Scientist: The target is the FAD assembly factor SdhE from Kangiella: MTDEQLKKLHWASRRGMLELDVVLIPYLEEEACQFDDAKSAEYATFLEQDDPDLYAWIMGYETPKPEFEGFVIAIKEFINKKIK

The starting binder is: MSEREEEIYEMIGEIARAILLLAMPGKSEEEVERMFREALKARSPEGFKSPREFRKAAHEAMEEVLAS

Here is the predicted structure of the unmutated complex.
């Protein structure tokens, strides 16, 4: 992806909800920044989802929409990898 | 607390602890877990009546720990 696309994703990763900020920003910087153009567009759509939905999916309170399940799984795995 | 509540708490407690550790690299796992458990217990000392009550308390407890 271009530097401009990455800047837009980085801005979209800042949610104003601390629980999401501390997860989504490092996930972008370390893993999602490597996505190809198609996956980057899908990830941008994921980041357009509302904070309550993203939070509920990452916490495991609710099942994510099918199209976003892969991102939620990868983010949860990223969190566990980082703290080990 | 009920068996169902314990199971839900344990699952959510694991991801909540992981998020808090990610945000607070200078604290031990034991310290973060204690901080979260204490903040959570303070909101409902006798347990939670519903998943919604637990979700709200867990969110508030995480915010309290992150603000400390």
């Amino acid at each position: 992806m271009t530097d401009e696309q990455l800047k837009k994703l980085h801005w979209a990763s800042r949610r104003g909800m601390l629980e999401l900020d501390v997860v989504l920003i490092p996930y972008l910087e370390e893993e999602a920044c490597q996505f190809d153009d198609a996956k980057s567009a899908e990830y941008a759509t994921f980041l357009e989802q509302d904070d309550p939905d993203l939070y509920a999916w990452i916490m495991g309170y609710e099942t994510p929409k099918p199209e976003f399940e892969g991102f939620v799984i990868a983010i949860k795995e990223f969190i566990n990898k980082k703290i080990k | 607390m009920s068996e169902r509540e314990e199971e839900i708490y344990e699952m959510i407690g694991e991801i909540a602890r992981a998020i808090l550790l990610l945000a607070m690299p200078g604290k031990s796992e034991e310290e973060v877990e204690r901080m979260f458990r204490e903040a959570l217990k303070a909101r409902s000392p006798e347990g939670f009546k519903s998943p919604r009550e637990f979700r709200k308390a867990a969110h508030e407890a995480m915010e309290e720990v992150l603000a400390s």

All structures and outcomes here are computed, not measured.

Should the variant with alanine in place of Ile19 and glutamate in place of Leu66 keep, gain or lose binding? Ile19 touches the target's Val23 and Ile79; Leu66 touches its Leu18 and Glu19.

Colleague: It is predicted to lose heavily, with no reliable placement on the target. Shrinking one hydrophobic contact and putting an acid near the target's Glu19 could each be costly.

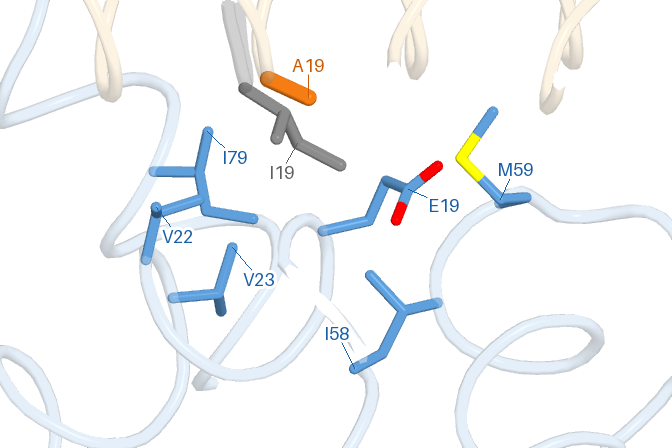
Alanine (orange) replacing Ile19 (gray), overlaid on the earlier pose near target Val23 and Ile79 (blue). The close-ups each come from a single predicted structure, whose polar contacts are dashed; a bond that most other predictions lack is treated as absent in the text.

Scientist: With glutamate in place of Met11 and methionine in place of Ile15, should we expect improvement? Met11 has no lasting contact; Ile15 meets the target's Met59 and Ile79.

Colleague: Yes, a large improvement is expected, making this the working design. Met15 adds the target's Lys76, perhaps through its longer, flexible reach. Glu11 makes no lasting contact, but the two effects cannot be separated.

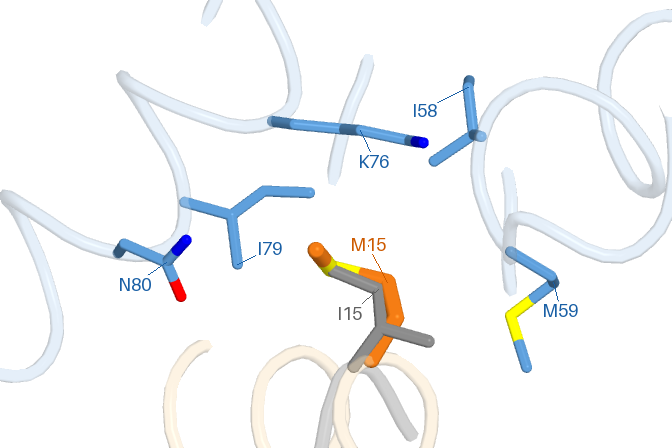
Methionine replacing Ile15, near target Met59, Lys76 and Ile79.

Scientist: Is glutamine in place of Ala18 favourable? The alanine grazes the target's Ile79, Asn80 and Ile83.

Colleague: Unfavourable, by prediction. Gln18 rests against Ile83, but the binder's Met15 and Ile19 both lose Ile79. The longer side chain may prop the helix away.

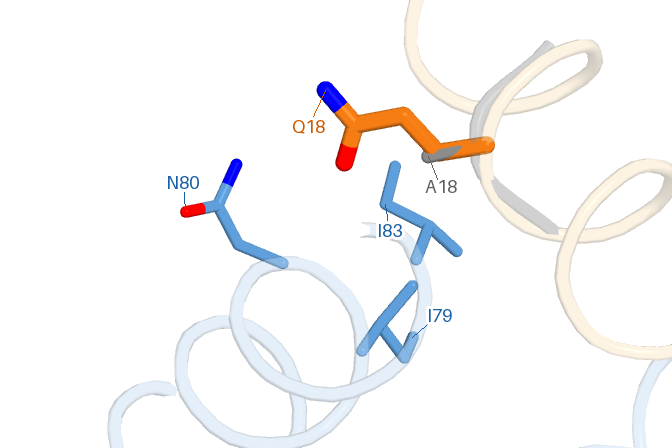
Glutamine replacing Ala18, near target Ile79, Asn80 and Ile83.

Scientist: Does leucine in place of Ala16, which just brushes the target's Met59, represent an improvement?

Colleague: No, a large predicted regression. Leu16 contacts Met59, but the binder's Ile19 and Leu66 lose the target's Ile79 and Val22, respectively. There may be too little room here.

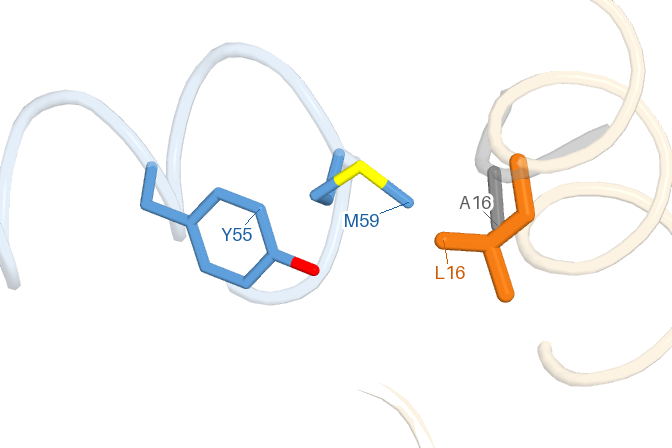
Leucine replacing Ala16, near target Tyr55 and Met59.

Scientist: Is phenylalanine in place of both Met15 and Glu63 a gain or a loss? Met15 touches the target's Met59, Lys76 and Ile79; Glu63 lies against its similarly charged Glu19.

Colleague: Seemingly a large loss, with no dependable complex predicted. Either rigid ring might fit poorly, outweighing any relief of charge repulsion.

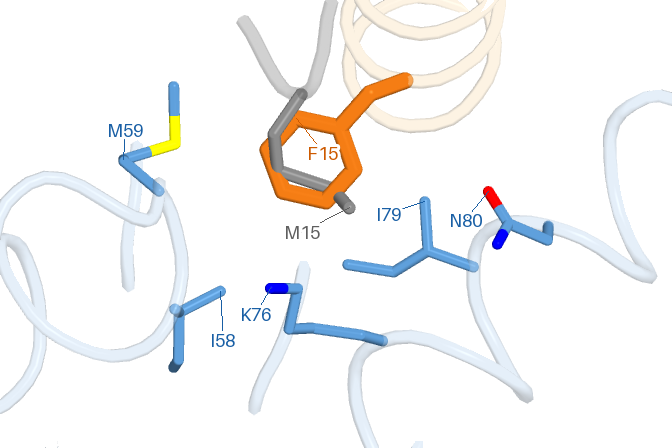
Phenylalanine replacing Met15, near target Met59, Lys76 and Ile79.

Scientist: Do asparagine in place of Arg55 and glutamine in place of Ala58 make the binder less effective? Arg55 leans on the target's Tyr61, which Ala58 only grazes.

Colleague: Yes, much less effective in the prediction. Asn55 keeps Tyr61 and Gln58 hydrogen-bonds to it, while the binder's Leu66 loses the target's Val22. Two amides may suit this largely hydrophobic patch poorly.

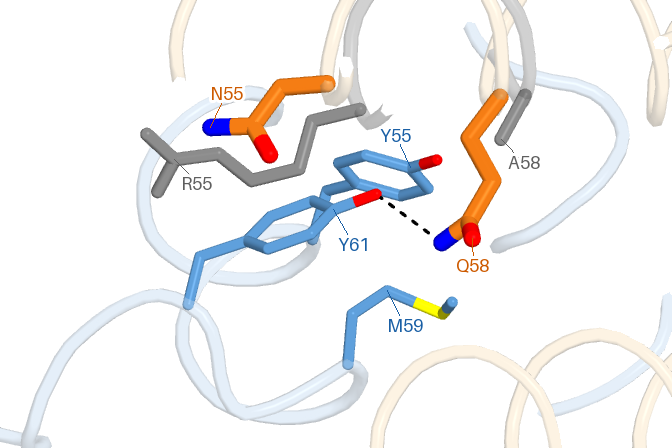
Asparagine replacing Arg55 and glutamine replacing Ala58, near target Tyr55, Met59 and Tyr61.

Scientist: Should threonine in place of that same Ala58, by itself, keep, gain or lose binding?

Colleague: A gain is predicted, and this becomes the working design. Thr58 only skims the target's Tyr55, Met59 and Tyr61, but the binder's Ile12 now meets Met59, Gly60 and Tyr61. The benefit may be indirect, through better seating of the first helix.

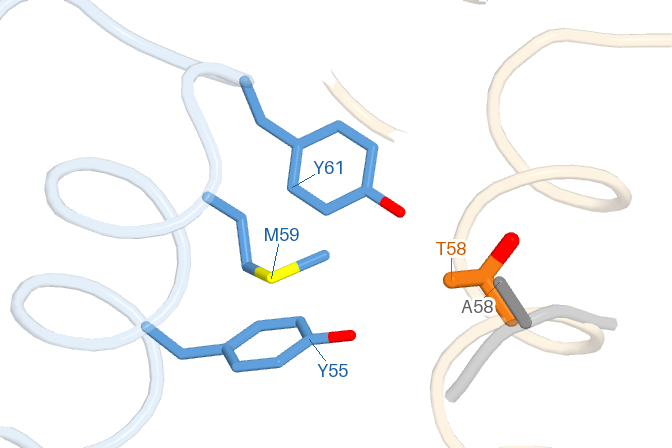
Threonine replacing Ala58, near target Tyr55, Met59 and Tyr61.

Scientist: Should we expect improvement from arginine in place of Leu21 and leucine in place of Arg55? Leu21 touches the target's Ile83. Arg55 now touches its Tyr61, hydrogen-bonds to its Pro52 backbone and forms a salt bridge with its Glu62.

Colleague: Yes, improvement is expected, and both substitutions enter the working design. Arg21 keeps Ile83 and hydrogen-bonds to its backbone. Leu55 nestles against the target's Tyr55, Met59 and Tyr61, with a backbone hydrogen bond to Tyr55. The binder's Glu11 also pairs with the target's Lys76. Hydrophobic burial may repay Arg55's lost bonds, though neither substitution is isolated.

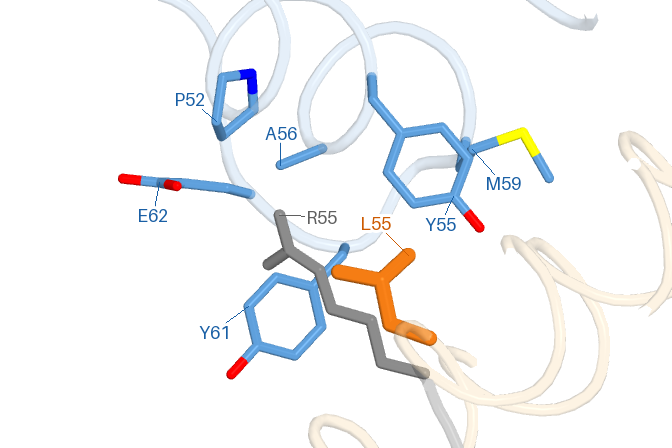
Leucine replacing Arg55, near target Tyr55, Met59, Tyr61 and Glu62.

Scientist: Are phenylalanine in place of Met15 and arginine in place of Glu63 favourable? Met15 now spans the target's Ile58, Met59, Lys76 and Ile79. Glu63 touches its Leu18 and Glu19, hydrogen-bonding to the Leu18 backbone.

Colleague: Strongly unfavourable, as modelled. Phe15 keeps those neighbours, but Arg63 hardly reaches Glu19, and the binder's Ile19 loses the target's Ile79. The ring may displace nearby packing.

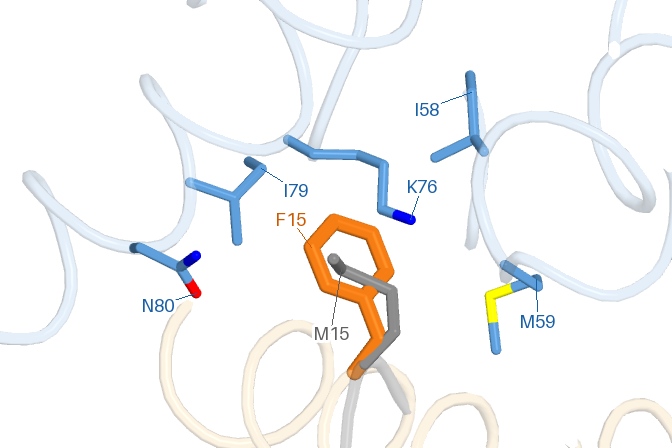
Phenylalanine replacing Met15, near target Ile58, Met59, Lys76 and Ile79.

Scientist: Are isoleucine in place of Leu55 and glycine in place of Met62 an improvement? Leu55 touches the target's Tyr55, Met59 and Tyr61; Met62 touches its Glu19.

Colleague: No, a large predicted regression. Ile55 retains only Tyr61, Gly62 scarcely meets Glu19, and the salt bridge to the target's Lys76 disappears. Isoleucine's branching may fit badly, and glycine may loosen the helix.

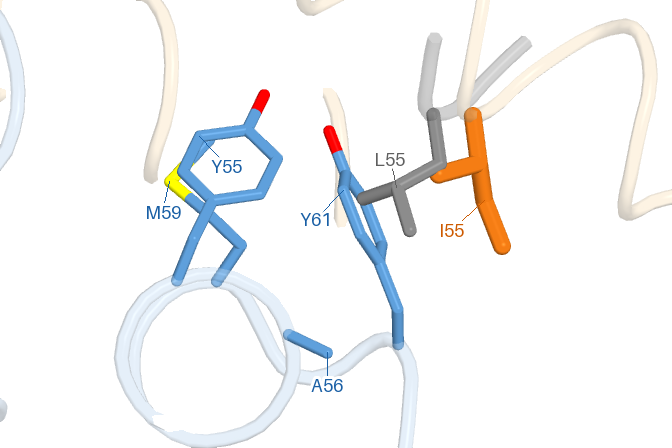
Isoleucine replacing Leu55, near target Tyr55, Met59 and Tyr61.

Scientist: Are methionine in place of Ile8 and glutamate in place of Leu22 a gain or a loss? Ile8 brushes the target's Tyr61; Leu22 lies against its Ile79 and Lys82.

Colleague: Seemingly a severe loss, as the prediction finds no trustworthy arrangement. Putting a charge against Ile79 is a plausible cause, despite the nearby lysine, though Met8 could contribute.

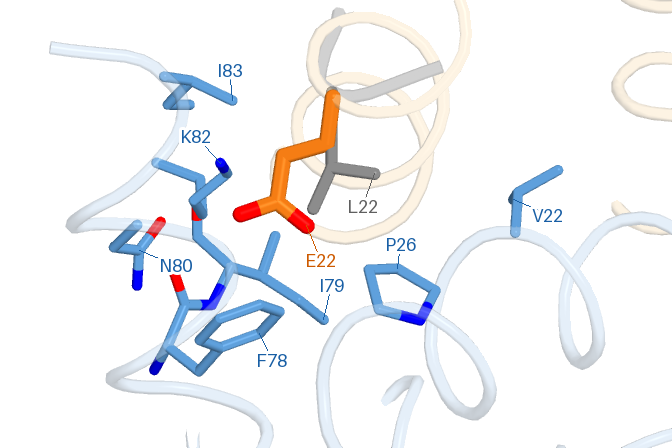
Glutamate replacing Leu22, overlaid on the earlier pose near target Ile79 and Lys82.

Scientist: Does arginine in place of Glu63, alone, make the binder less effective? That glutamate contacts the target's Leu18 and Glu19.

Colleague: No, it is predicted to be about equally effective, so the working design stands. Arg63 merely grazes Leu18; lost contacts may offset relieved repulsion. This points to Phe15 as the main problem when the two are paired.

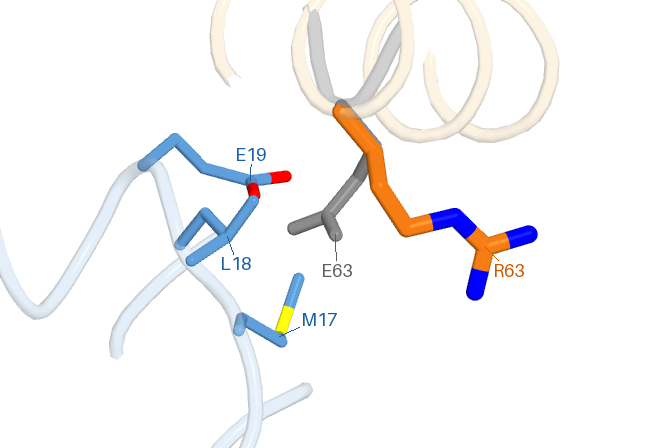
Arginine replacing Glu63, near target Leu18 and Glu19.

Scientist: Should leucine in place of Ile8 and alanine in place of Met15 keep, gain or lose binding? Ile8 skims the target's Tyr61; Met15 spans its Ile58, Met59, Lys76 and Ile79.

Colleague: Predicted binding is roughly kept, and the working design stays. Ala15 retains only Met59, while Leu8 settles against Tyr61. That may compensate, or position 15 may tolerate shrinking better than added bulk.

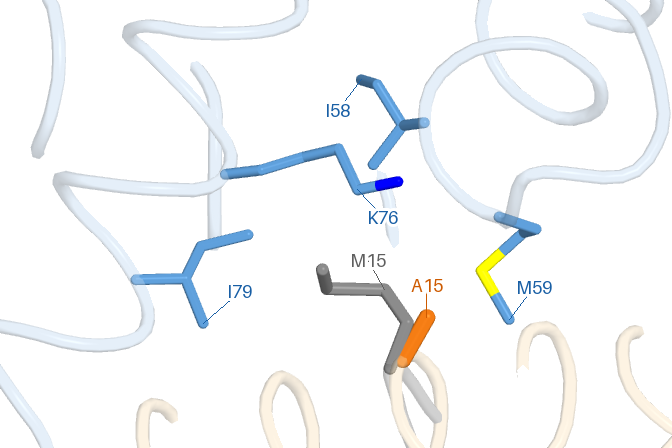
Alanine replacing Met15, near target Ile58, Met59, Lys76 and Ile79.

Scientist: Should we expect improvement from leucine in place of Arg21 and isoleucine in place of Leu66? Arg21 touches and hydrogen-bonds to the target's Ile83; Leu66 meets its Leu18, Glu19 and Val22.

Colleague: No meaningful change is expected, so neither is adopted. Both keep their neighbours, although Leu21 lacks the hydrogen bond, which suggests that bond is dispensable.

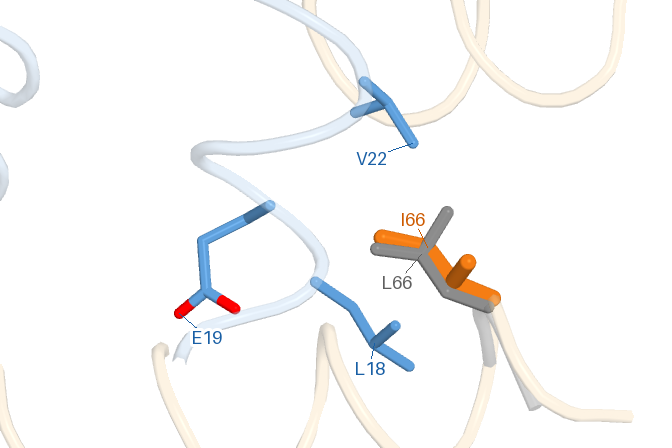
Isoleucine replacing Leu66, near target Leu18, Glu19 and Val22.

Scientist: Are isoleucine in place of Ala16 and tyrosine in place of Leu22 favourable? Ala16 grazes the target's Met59; Leu22 touches its Ile79 and Lys82.

Colleague: Strongly unfavourable, by prediction. Ile16 only brushes the target's Tyr55 and Met59, Tyr22 trades Ile79 for Pro26, and the salt bridge to Lys76 goes. Extra bulk at either position could shift the helix.

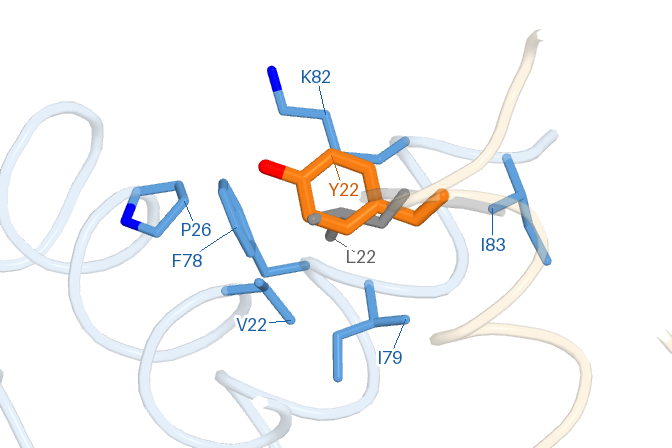
Tyrosine replacing Leu22, near target Pro26, Ile79 and Lys82.

Scientist: Is leucine in place of Ile12, which rests on the target's Met59 and Tyr61, an improvement?

Colleague: No, a large predicted regression. Leu12 loses Met59 and hardly touches Tyr61, while the binder's Met15 and Pro51 also shed contacts. The side chains are the same size, so shape probably matters.

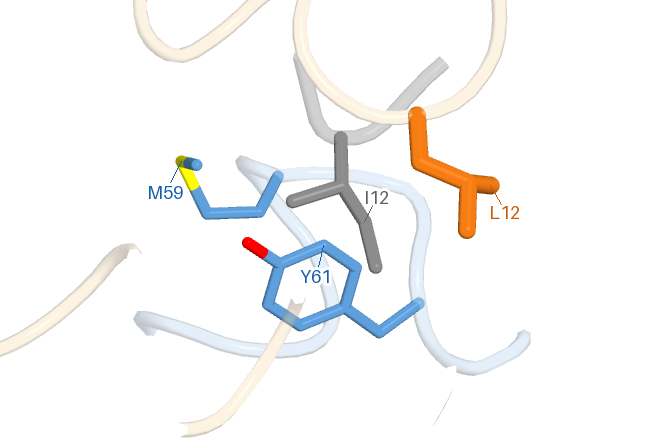
Leucine replacing Ile12, near target Met59 and Tyr61.

Scientist: Are tyrosine in place of Glu11 and lysine in place of Met15 a gain or a loss? Glu11 touches the target's Gly60 and pairs with its Lys76; Met15 spans its Ile58, Met59, Lys76 and Ile79.

Colleague: Seemingly a large loss, with no convincing complex predicted. The pair removes the salt bridge's acid and probably puts a positive charge among hydrophobic residues beside Lys76.

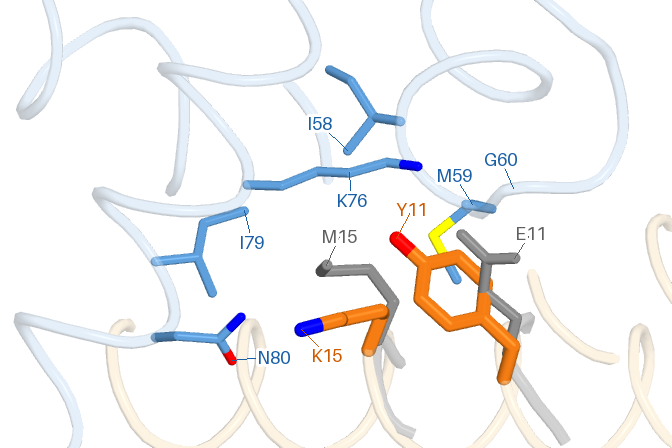
Tyrosine replacing Glu11 and lysine replacing Met15, overlaid on the earlier pose near target Gly60, Lys76 and Ile79.

Scientist: Which design comes out best overall?

Colleague: The one carrying Glu11, Met15, Arg21, Leu55 and Thr58, predicted to bind far better than the start: MSEREEEIYEEIGEMARAILRLAMPGKSEEEVERMFREALKARSPEGFKSPREFLKATHEAMEEVLAS

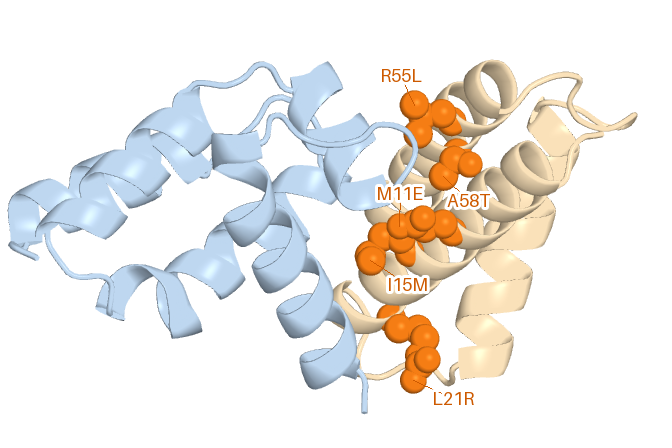
The final complex, with target pale blue, binder pale orange and substituted side chains as orange spheres.

Scientist: What does this target want from a binder?

Colleague: The predictions favour well-fitted aliphatic side chains. On the first helix, that means Ile12 against the target's Met59 and Tyr61, and Met15, Ile19 and Leu22 around its Ile79, with Glu11 alongside to pair with its Lys76. On the third helix, they favour Leu55 against the target's Tyr55, Met59 and Tyr61, threonine at 58, Met62 against its Glu19, and leucine or isoleucine at 66 by its Leu18 and Val22. The binder's His59 also hydrogen-bonds to Glu19 but is never varied, while positions 21 and 63 look tolerant.

They disfavour enlarging the binder's Ala16 or Ala18, phenylalanine at 15 and leucine at 12. Charges at 15, 22 or 66 also look risky, though that evidence comes only from paired substitutions.